# Designing a minibinder against a DUF6933 protein

Our target is a DUF6933 domain-containing protein from Oscillospiraceae.

Target sequence: MELGLIFPLQRFLHQKPPPYGSEIGRYFCWDLHVIQLRGRNCLLAVQCHSRYAFVRFDVPGLLWADLPGLFRAGLTDSLTAAGFGPAKIEAYLQTAGEVRLTRTHGRREVAFLNRAWEDVLALDTCLDASGRKRNNPWPI

Starting minibinder: NYILGIQYIGGKRKISFSKGSSLEENYKAIKFVVEKMEKEFKDDDDEVGRETKKMVKELKDLMEENKEKSEEFIKKLQKKARKIVKFVRENN

Here is the predicted structure of the unmutated complex.
């Protein structure tokens, strides 16, 4: 599985620029962003094949230290909410294999991230806003 | 706290939504730190390794003492977890 890190996410994680992605199938490639909603850090992920997008609102800062685990948990929870069965989700994650961090998969895929971000901003007004202060223990 | 999914189909959007408990997710994040630090420092017997293992054990014991995951309890755990992470980062 490839997780492409857009530059703002690389900076947020204090990551060195990752290598370019390989020629693996786009079905196992995702591009990721860290976005701010009401002052909270949120994970945005978009699949390079289907454009399926998910957002995890208000990610605890300790979880950013395990981006592969954070991504897999977020993907599992979002697909469950979309009505996918646990066996099918697990089969996808097993087939996708170990996570490699890469650069984003192209200009088209970055455009998918930007569109998903716009859609999330438009939808956020309809979602439960906790109003909680940020509980991020990471200094990022 | 929530998870939002967006499926793009033929120029249309299908939305899925799940509302989660932020307290439970914060507890899981702290549990992740404890487990990670236990594994990383298992065989470290220098001064930094001993102090790290001591702080991790104290945090783990506190987590096991309280069955109710209140907001105040979670804040207390987070403060301790941040001290551990800061100590490890500063002595790395």

The structures and binding effects we discuss come from prediction, so treat them as plausible estimates that nobody has measured.

## 1. The N-terminus and the first helix

We begin with N1->Q/K28->R, which underperforms the starting sequence in silico. Before the change, binder N1 only brushes target F57 and D58, and binder K28 has no stable partner. Afterward, the binder cannot be placed with confidence. Both substitutions are chemically mild, and the old contacts offer little explanation. The starting design remains the parent sequence.

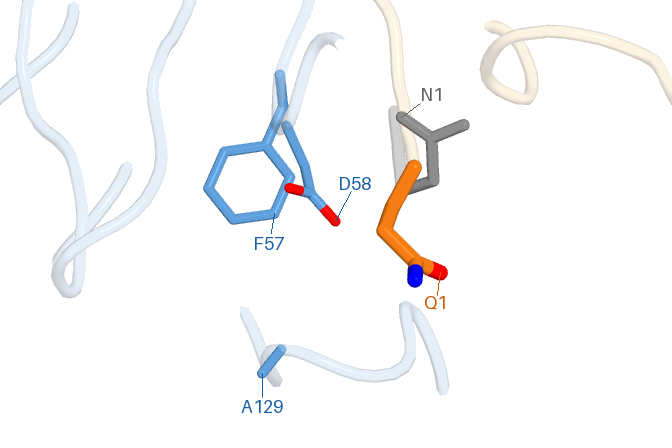
N1->Q near target F57, D58 and A129, with the old side chain in gray, the new one in orange and target residues in blue. Each close-up shows one of several predicted models, with close polar atoms joined by dashes; only those that persist from model to model count as bonds in the text.

## 2. Both strands

Next comes G5->M/I15->D/K19->A. It scores below the parent sequence and has no reliable pose, so we set it aside. In the parent, G5 on the first strand grazes target Y52, A53 and F54, while I15 on the second rests against target L123. Binder K19 has no lasting contact. Methionine may crowd the space at position 5, and aspartate puts a charge beside a leucine. Either could be costly, but we cannot separate them.

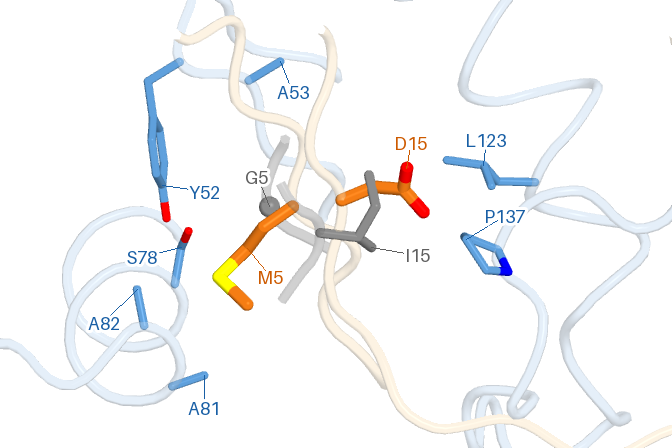
G5->M and I15->D, with target residues including Y52, A53 and L123.

## 3. The first strand and the second helix

With I3->V/K54->R, predicted affinity falls. Binder I3 normally lies against target R56, D77 and S78, and binder K54 makes no steady contact. Valine is one carbon shorter and might fill that site less well, but the variant's placement is too uncertain to tell. We keep the parent sequence.

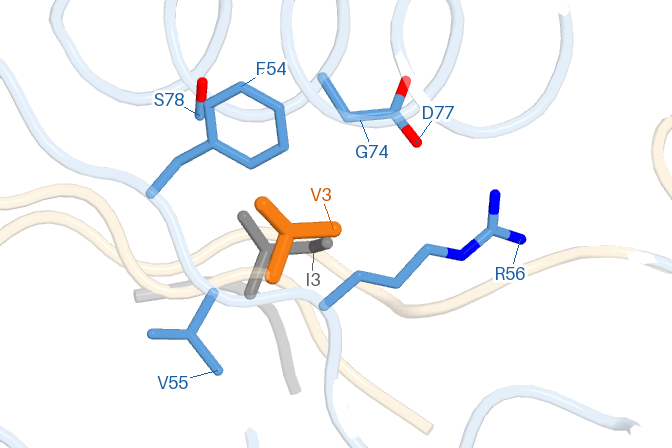
I3->V beside target F54, R56, G74, D77 and S78.

## 4. A larger ring and a shorter acid

F17->W/E25->D scores level with the parent sequence. On the second strand, F17 packs against target L127, whereas tryptophan only skims target A81 and G131. On the first helix, aspartate keeps the salt bridge that E25 makes with target R56. So the charge pair tolerates a shorter side chain, and the larger ring finds no close fit. Neither substitution is kept.

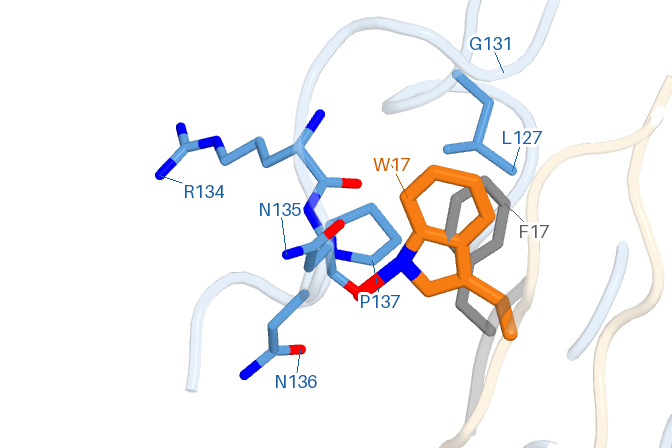
F17->W with target residues including L127, G131 and P137.

## 5. Valine and proline in the strands

Now take I3->V/K19->P, which is predicted to diminish binding. The model again settles on no dependable pose, so we cannot see what becomes of position 3 against target R56, D77 and S78. Binder K19 has no regular partner to lose, but proline removes a backbone hydrogen bond donor and could disturb the second strand. The parent sequence stands.

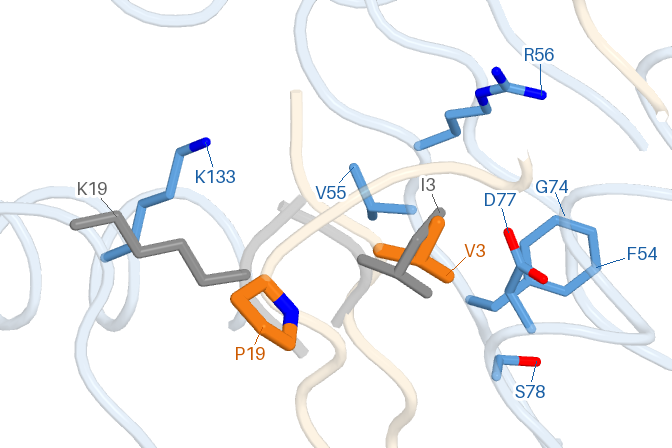
I3->V and K19->P, with target residues including R56, D77, S78 and K133.

## 6. Methionines in the strands

For L4->M/F17->M, the modelled interface improves. Binder position 4 keeps its backbone hydrogen bond to target V55 and its contact with L123, while its side chain shifts from V120 to V55. Binder M17 lies against target L127, as the phenylalanine did. Flexible, nonpolar methionine may settle more easily into this hydrophobic surface, though we cannot say which substitution matters. This becomes the parent sequence.

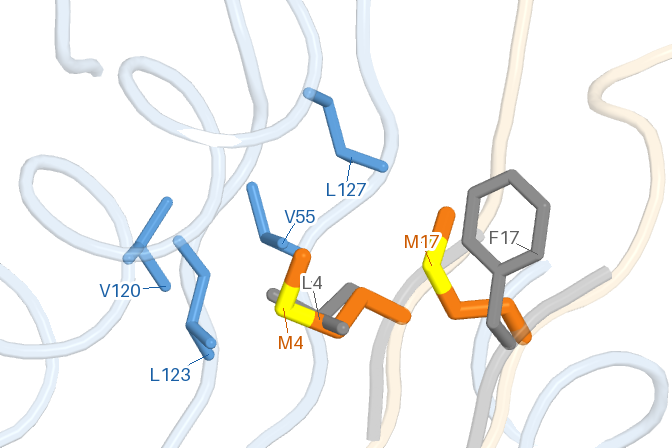
L4->M and F17->M against target V55, V120, L123 and L127.

## 7. One strand and two helices

Y8->W/E25->V/Q78->D scores far below the parent sequence, with no trustworthy pose, and is dropped. Consider what it replaces. Binder Y8 packs against target R51 and D119 and hydrogen bonds to D119, and tryptophan lacks its hydroxyl. Binder Q78, on the third helix, contacts target L62, an unlikely partner for aspartate. Binder E25 sits near the like charge of target D77 in this parent, but any relief from removing that acid is not enough.

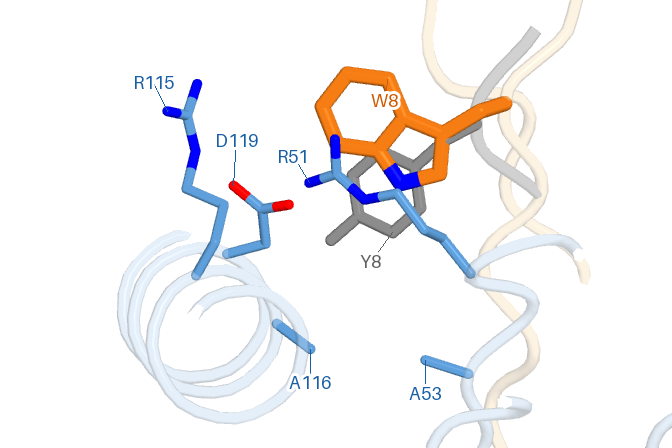
Y8->W near target R51, R115, A116 and D119.

## 8. Neighbors on the first strand

With I3->V/M4->L, the modelled interface deteriorates. This time we have a pose to inspect. Binder V3 keeps the isoleucine's partners, target R56, D77 and S78. Binder L4 retains the backbone bond to target V55 but loses the methionine's side-chain packing on V55 and L123. Nearby, binder Y2 loses its hydrogen bond to target D124. The strand appears to sit less snugly, and we stay with the parent sequence.

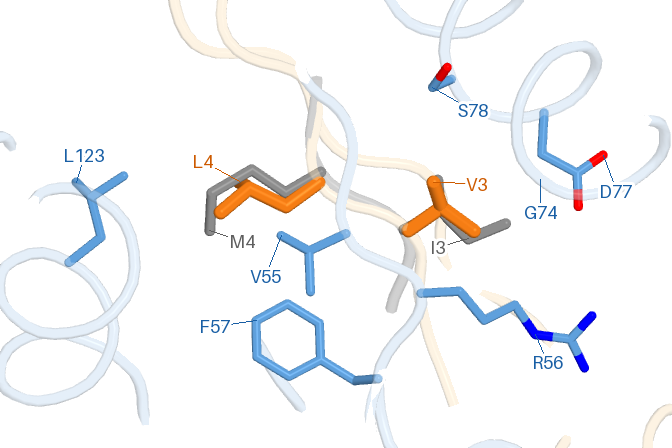
I3->V and M4->L, with target residues including V55, R56, D77, S78 and L123.

## 9. A loop and the third helix

G20->T/R82->M is predicted to boost binding. In the loop after the second strand, threonine makes light contact with target R56, where glycine had no steady partner. Binder R82 only grazes target L62, but methionine packs against it. Offering an uncharged, greasy side chain to a leucine is a plausible source of the gain, although the loop may contribute. We carry both forward.

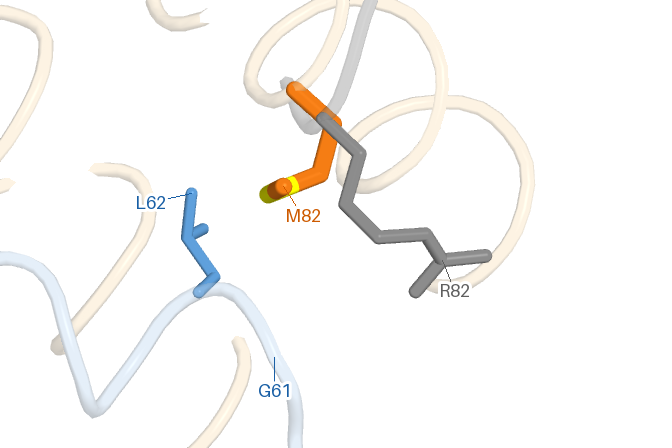
R82->M beside target G61 and L62.

## 10. The first strand and the first helix

I3->V/N26->L/K28->R outperforms the parent sequence in silico. Binder V3 keeps target G74, D77 and S78 and exchanges R56 for F54. Binder L26 retains the asparagine's contact with target P60 and adds L63, a good hydrophobic match. Binder R28 just reaches target A73, where lysine had no partner. Elsewhere, binder R13 gains packing on target W138, and binder Q78 on target L62.

Notice that V3 and R28 both appeared in designs that scored lower. Their effects may depend on context, or L26 may outweigh them. All three enter the parent sequence.

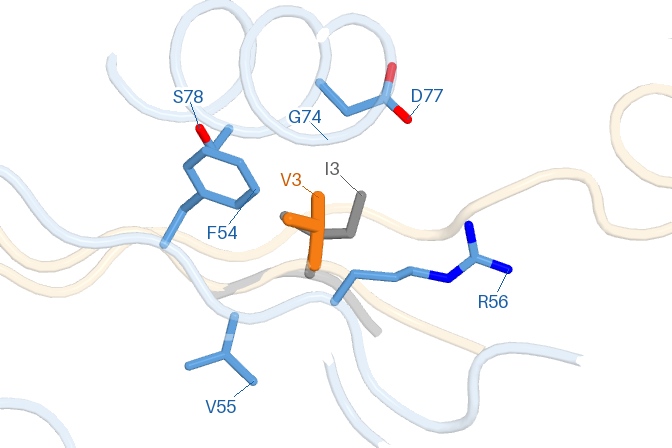
I3->V among target F54, R56, G74, D77 and S78.

## 11. An isomer and a charge reversal

Predicted affinity holds steady with I15->L/E35->R. Leucine on the second strand lies against target L123 just as isoleucine does, which suggests that either nonpolar shape will serve. Binder position 35, on the first helix, has no lasting target contact with either charge. We leave the parent sequence as it is.

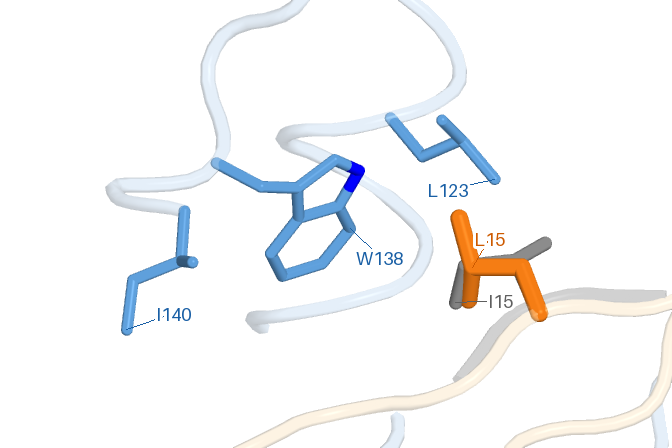
I15->L near target L123, W138 and I140.

## 12. Position 4 and two helices

With M4->L/E24->K/A81->G, predicted affinity rises. Binder position 4 keeps its backbone bond to target V55, and its packing moves from L123 to V120. Position 24 stays out of contact. Glycine at binder position 81 has only a faint contact with target L62, where alanine packed, while neighboring M82 gains target G61. Perhaps the smaller residue lets the third helix settle differently.

Leucine at position 4 has now appeared in both higher and lower scoring designs, so we cannot credit it alone. All three substitutions are kept.

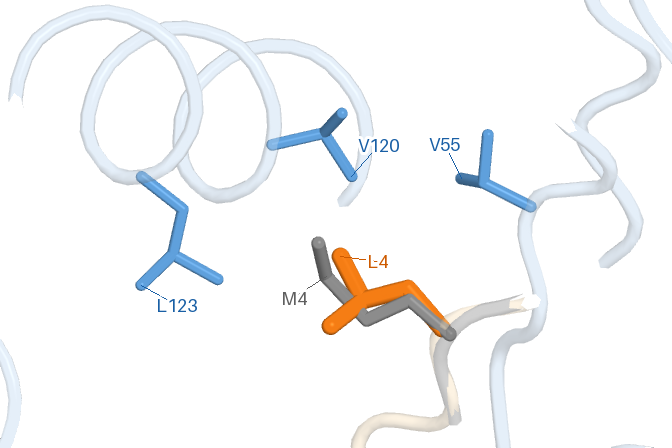
M4->L against target V55, V120 and L123.

## 13. Acids in a strand and a helix

I6->E/V85->D underperforms the parent sequence by a wide margin in silico, and no confident pose emerges. In the parent, I6 pairs its backbone with target A53, and V85 on the third helix lightly touches target L62 and A65. Glutamate favors a strand less than isoleucine does and could repel nearby target D119, while aspartate would face nonpolar residues. Either could explain the drop, and we discard both.

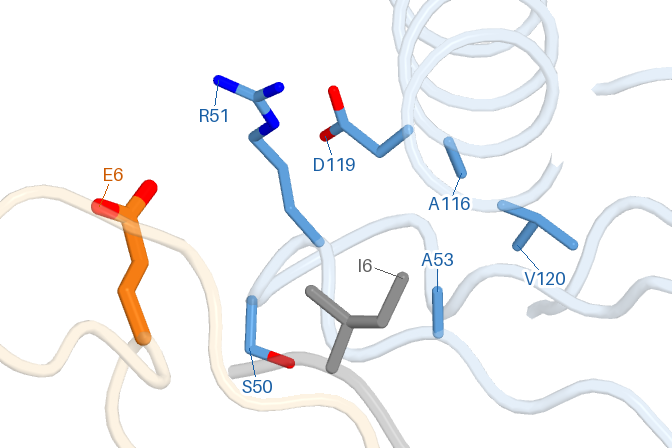
I6->E, with the variant laid onto the earlier design's pose, near target residues including A53, D119 and V120.

## 14. The salt bridges

R13->K/E25->Q scores about even with the parent sequence. On the second strand, lysine preserves the packing and salt bridge with target D119, without the arginine's closeness to the positive target R115. Binder Q25 replaces the salt bridge to target R56 with a hydrogen bond, keeps L63 and adds A73.

Elsewhere, binder T20 gains a hydrogen bond to target D77 and binder V33 meets target L62, while binder F32 loses target A65. These exchanges seem to balance, and the parent sequence is unchanged.

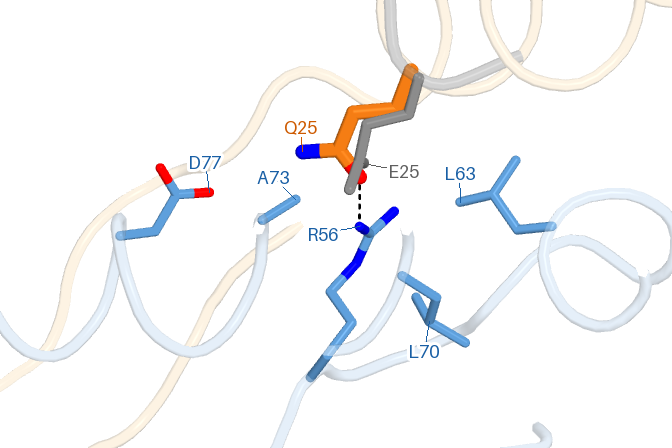
E25->Q with target R56, L63, L70, A73 and D77.

## 15. An aromatic at position 3

For V3->F/S22->A/L26->Q, the modelled interface deteriorates sharply. Phenylalanine keeps target D77 but exchanges F54 and S78 for R56, A73 and G74. On the first helix, A22 loses the serine's light touch on target R56, and Q26 keeps target P60 but loses L63.

Farther off, binder V33 gains target L62, but binder Q78 loses it, and binder R89 loses its hydrogen bond to target H14. The bulky ring may shift the binder, and the polar Q26 probably covers the hydrophobic patch less well. None is kept.

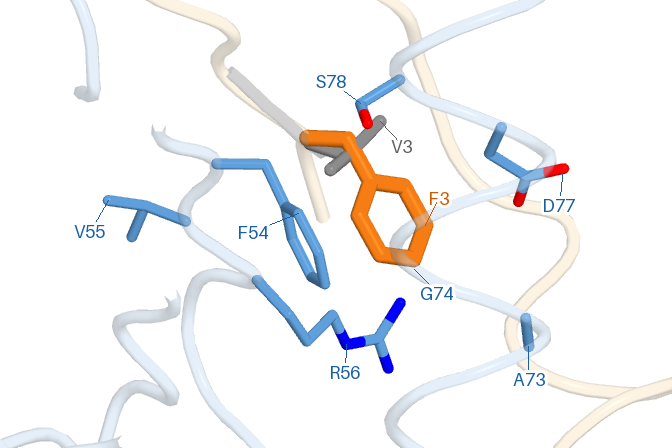
V3->F with target residues including F54, R56, A73, G74, D77 and S78.

## 16. Along the first helix

Y27->R/M37->Y scores above the parent sequence. Neither position makes steady contact with the target before or after, so the contacts do not explain the gain. An effect on the binder's own fold is possible, but that is conjecture. We adopt both substitutions.

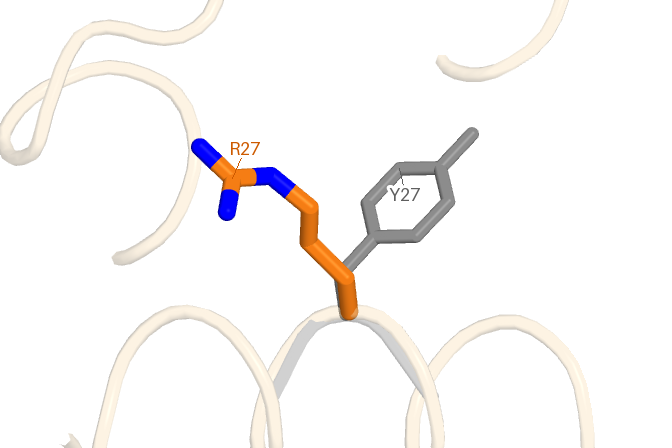
Y27->R, with no target residue close enough to be drawn.

## 17. Positions 8, 29 and 78

Y8->N/A29->M/Q78->R is predicted to diminish binding greatly, leaving no reliable pose. Asparagine is probably too short to reproduce the tyrosine's packing on target R51 and D119 or its hydrogen bond to D119. Binder A29 fits against target L62 and L63, where methionine may be too large, and R78 brings a charge to the contact with target L62. We cannot apportion the loss, and we keep the parent sequence.

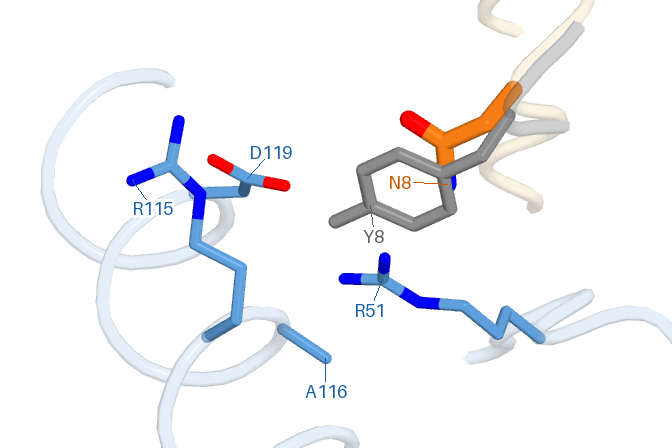
Y8->N near target R51, R115, A116 and D119.

## What this target wants from a binder

The best sequence is design 16, which scores far above the start and has a confidently predicted interface. It carries I3->V/F17->M/G20->T/E24->K/N26->L/Y27->R/K28->R/M37->Y/A81->G/R82->M, with position 4 back at leucine.

Final minibinder: NYVLGIQYIGGKRKISMSKTSSLKELRRAIKFVVEKYEKEFKDDDDEVGRETKKMVKELKDLMEENKEKSEEFIKKLQKKGMKIVKFVRENN

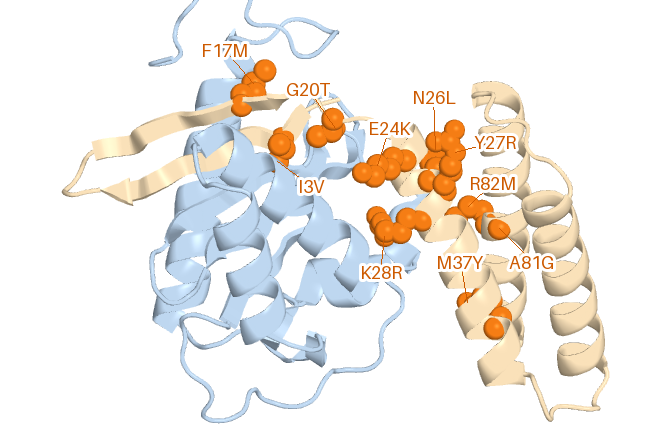
The whole final complex, with the target in pale blue, the binder in pale orange and side chains that differ from the start as orange spheres.

The predictions favor a binder strand that extends the target's sheet, with Y2, L4 and I6 pairing their backbones with target F57, V55 and A53. Binder position 3 suits valine or isoleucine, position 4 leucine or methionine, and position 15 isoleucine or leucine against target L123. Target D119 is met by the hydroxyl of binder Y8 and a positive charge at position 13.

On the helices, the predictions favor covering target P60 through L63 with nonpolar side chains: leucine at binder position 26, a small alanine at 29, isoleucine at 30 and methionine at 82. Polar contacts border that patch, with binder R28 pairing with target D66 and binder R89 hydrogen bonding to target H14. At binder position 25, glutamate, aspartate or glutamine can engage target R56.

Designs score lower when they replace binder Y8, put bulk at positions 3, 5 or 29, add acids at 6, 15 or 85, place a charge at 78, or put proline in the second strand. Each of these came with other substitutions, so they are combinations to be wary of, with no single cause established.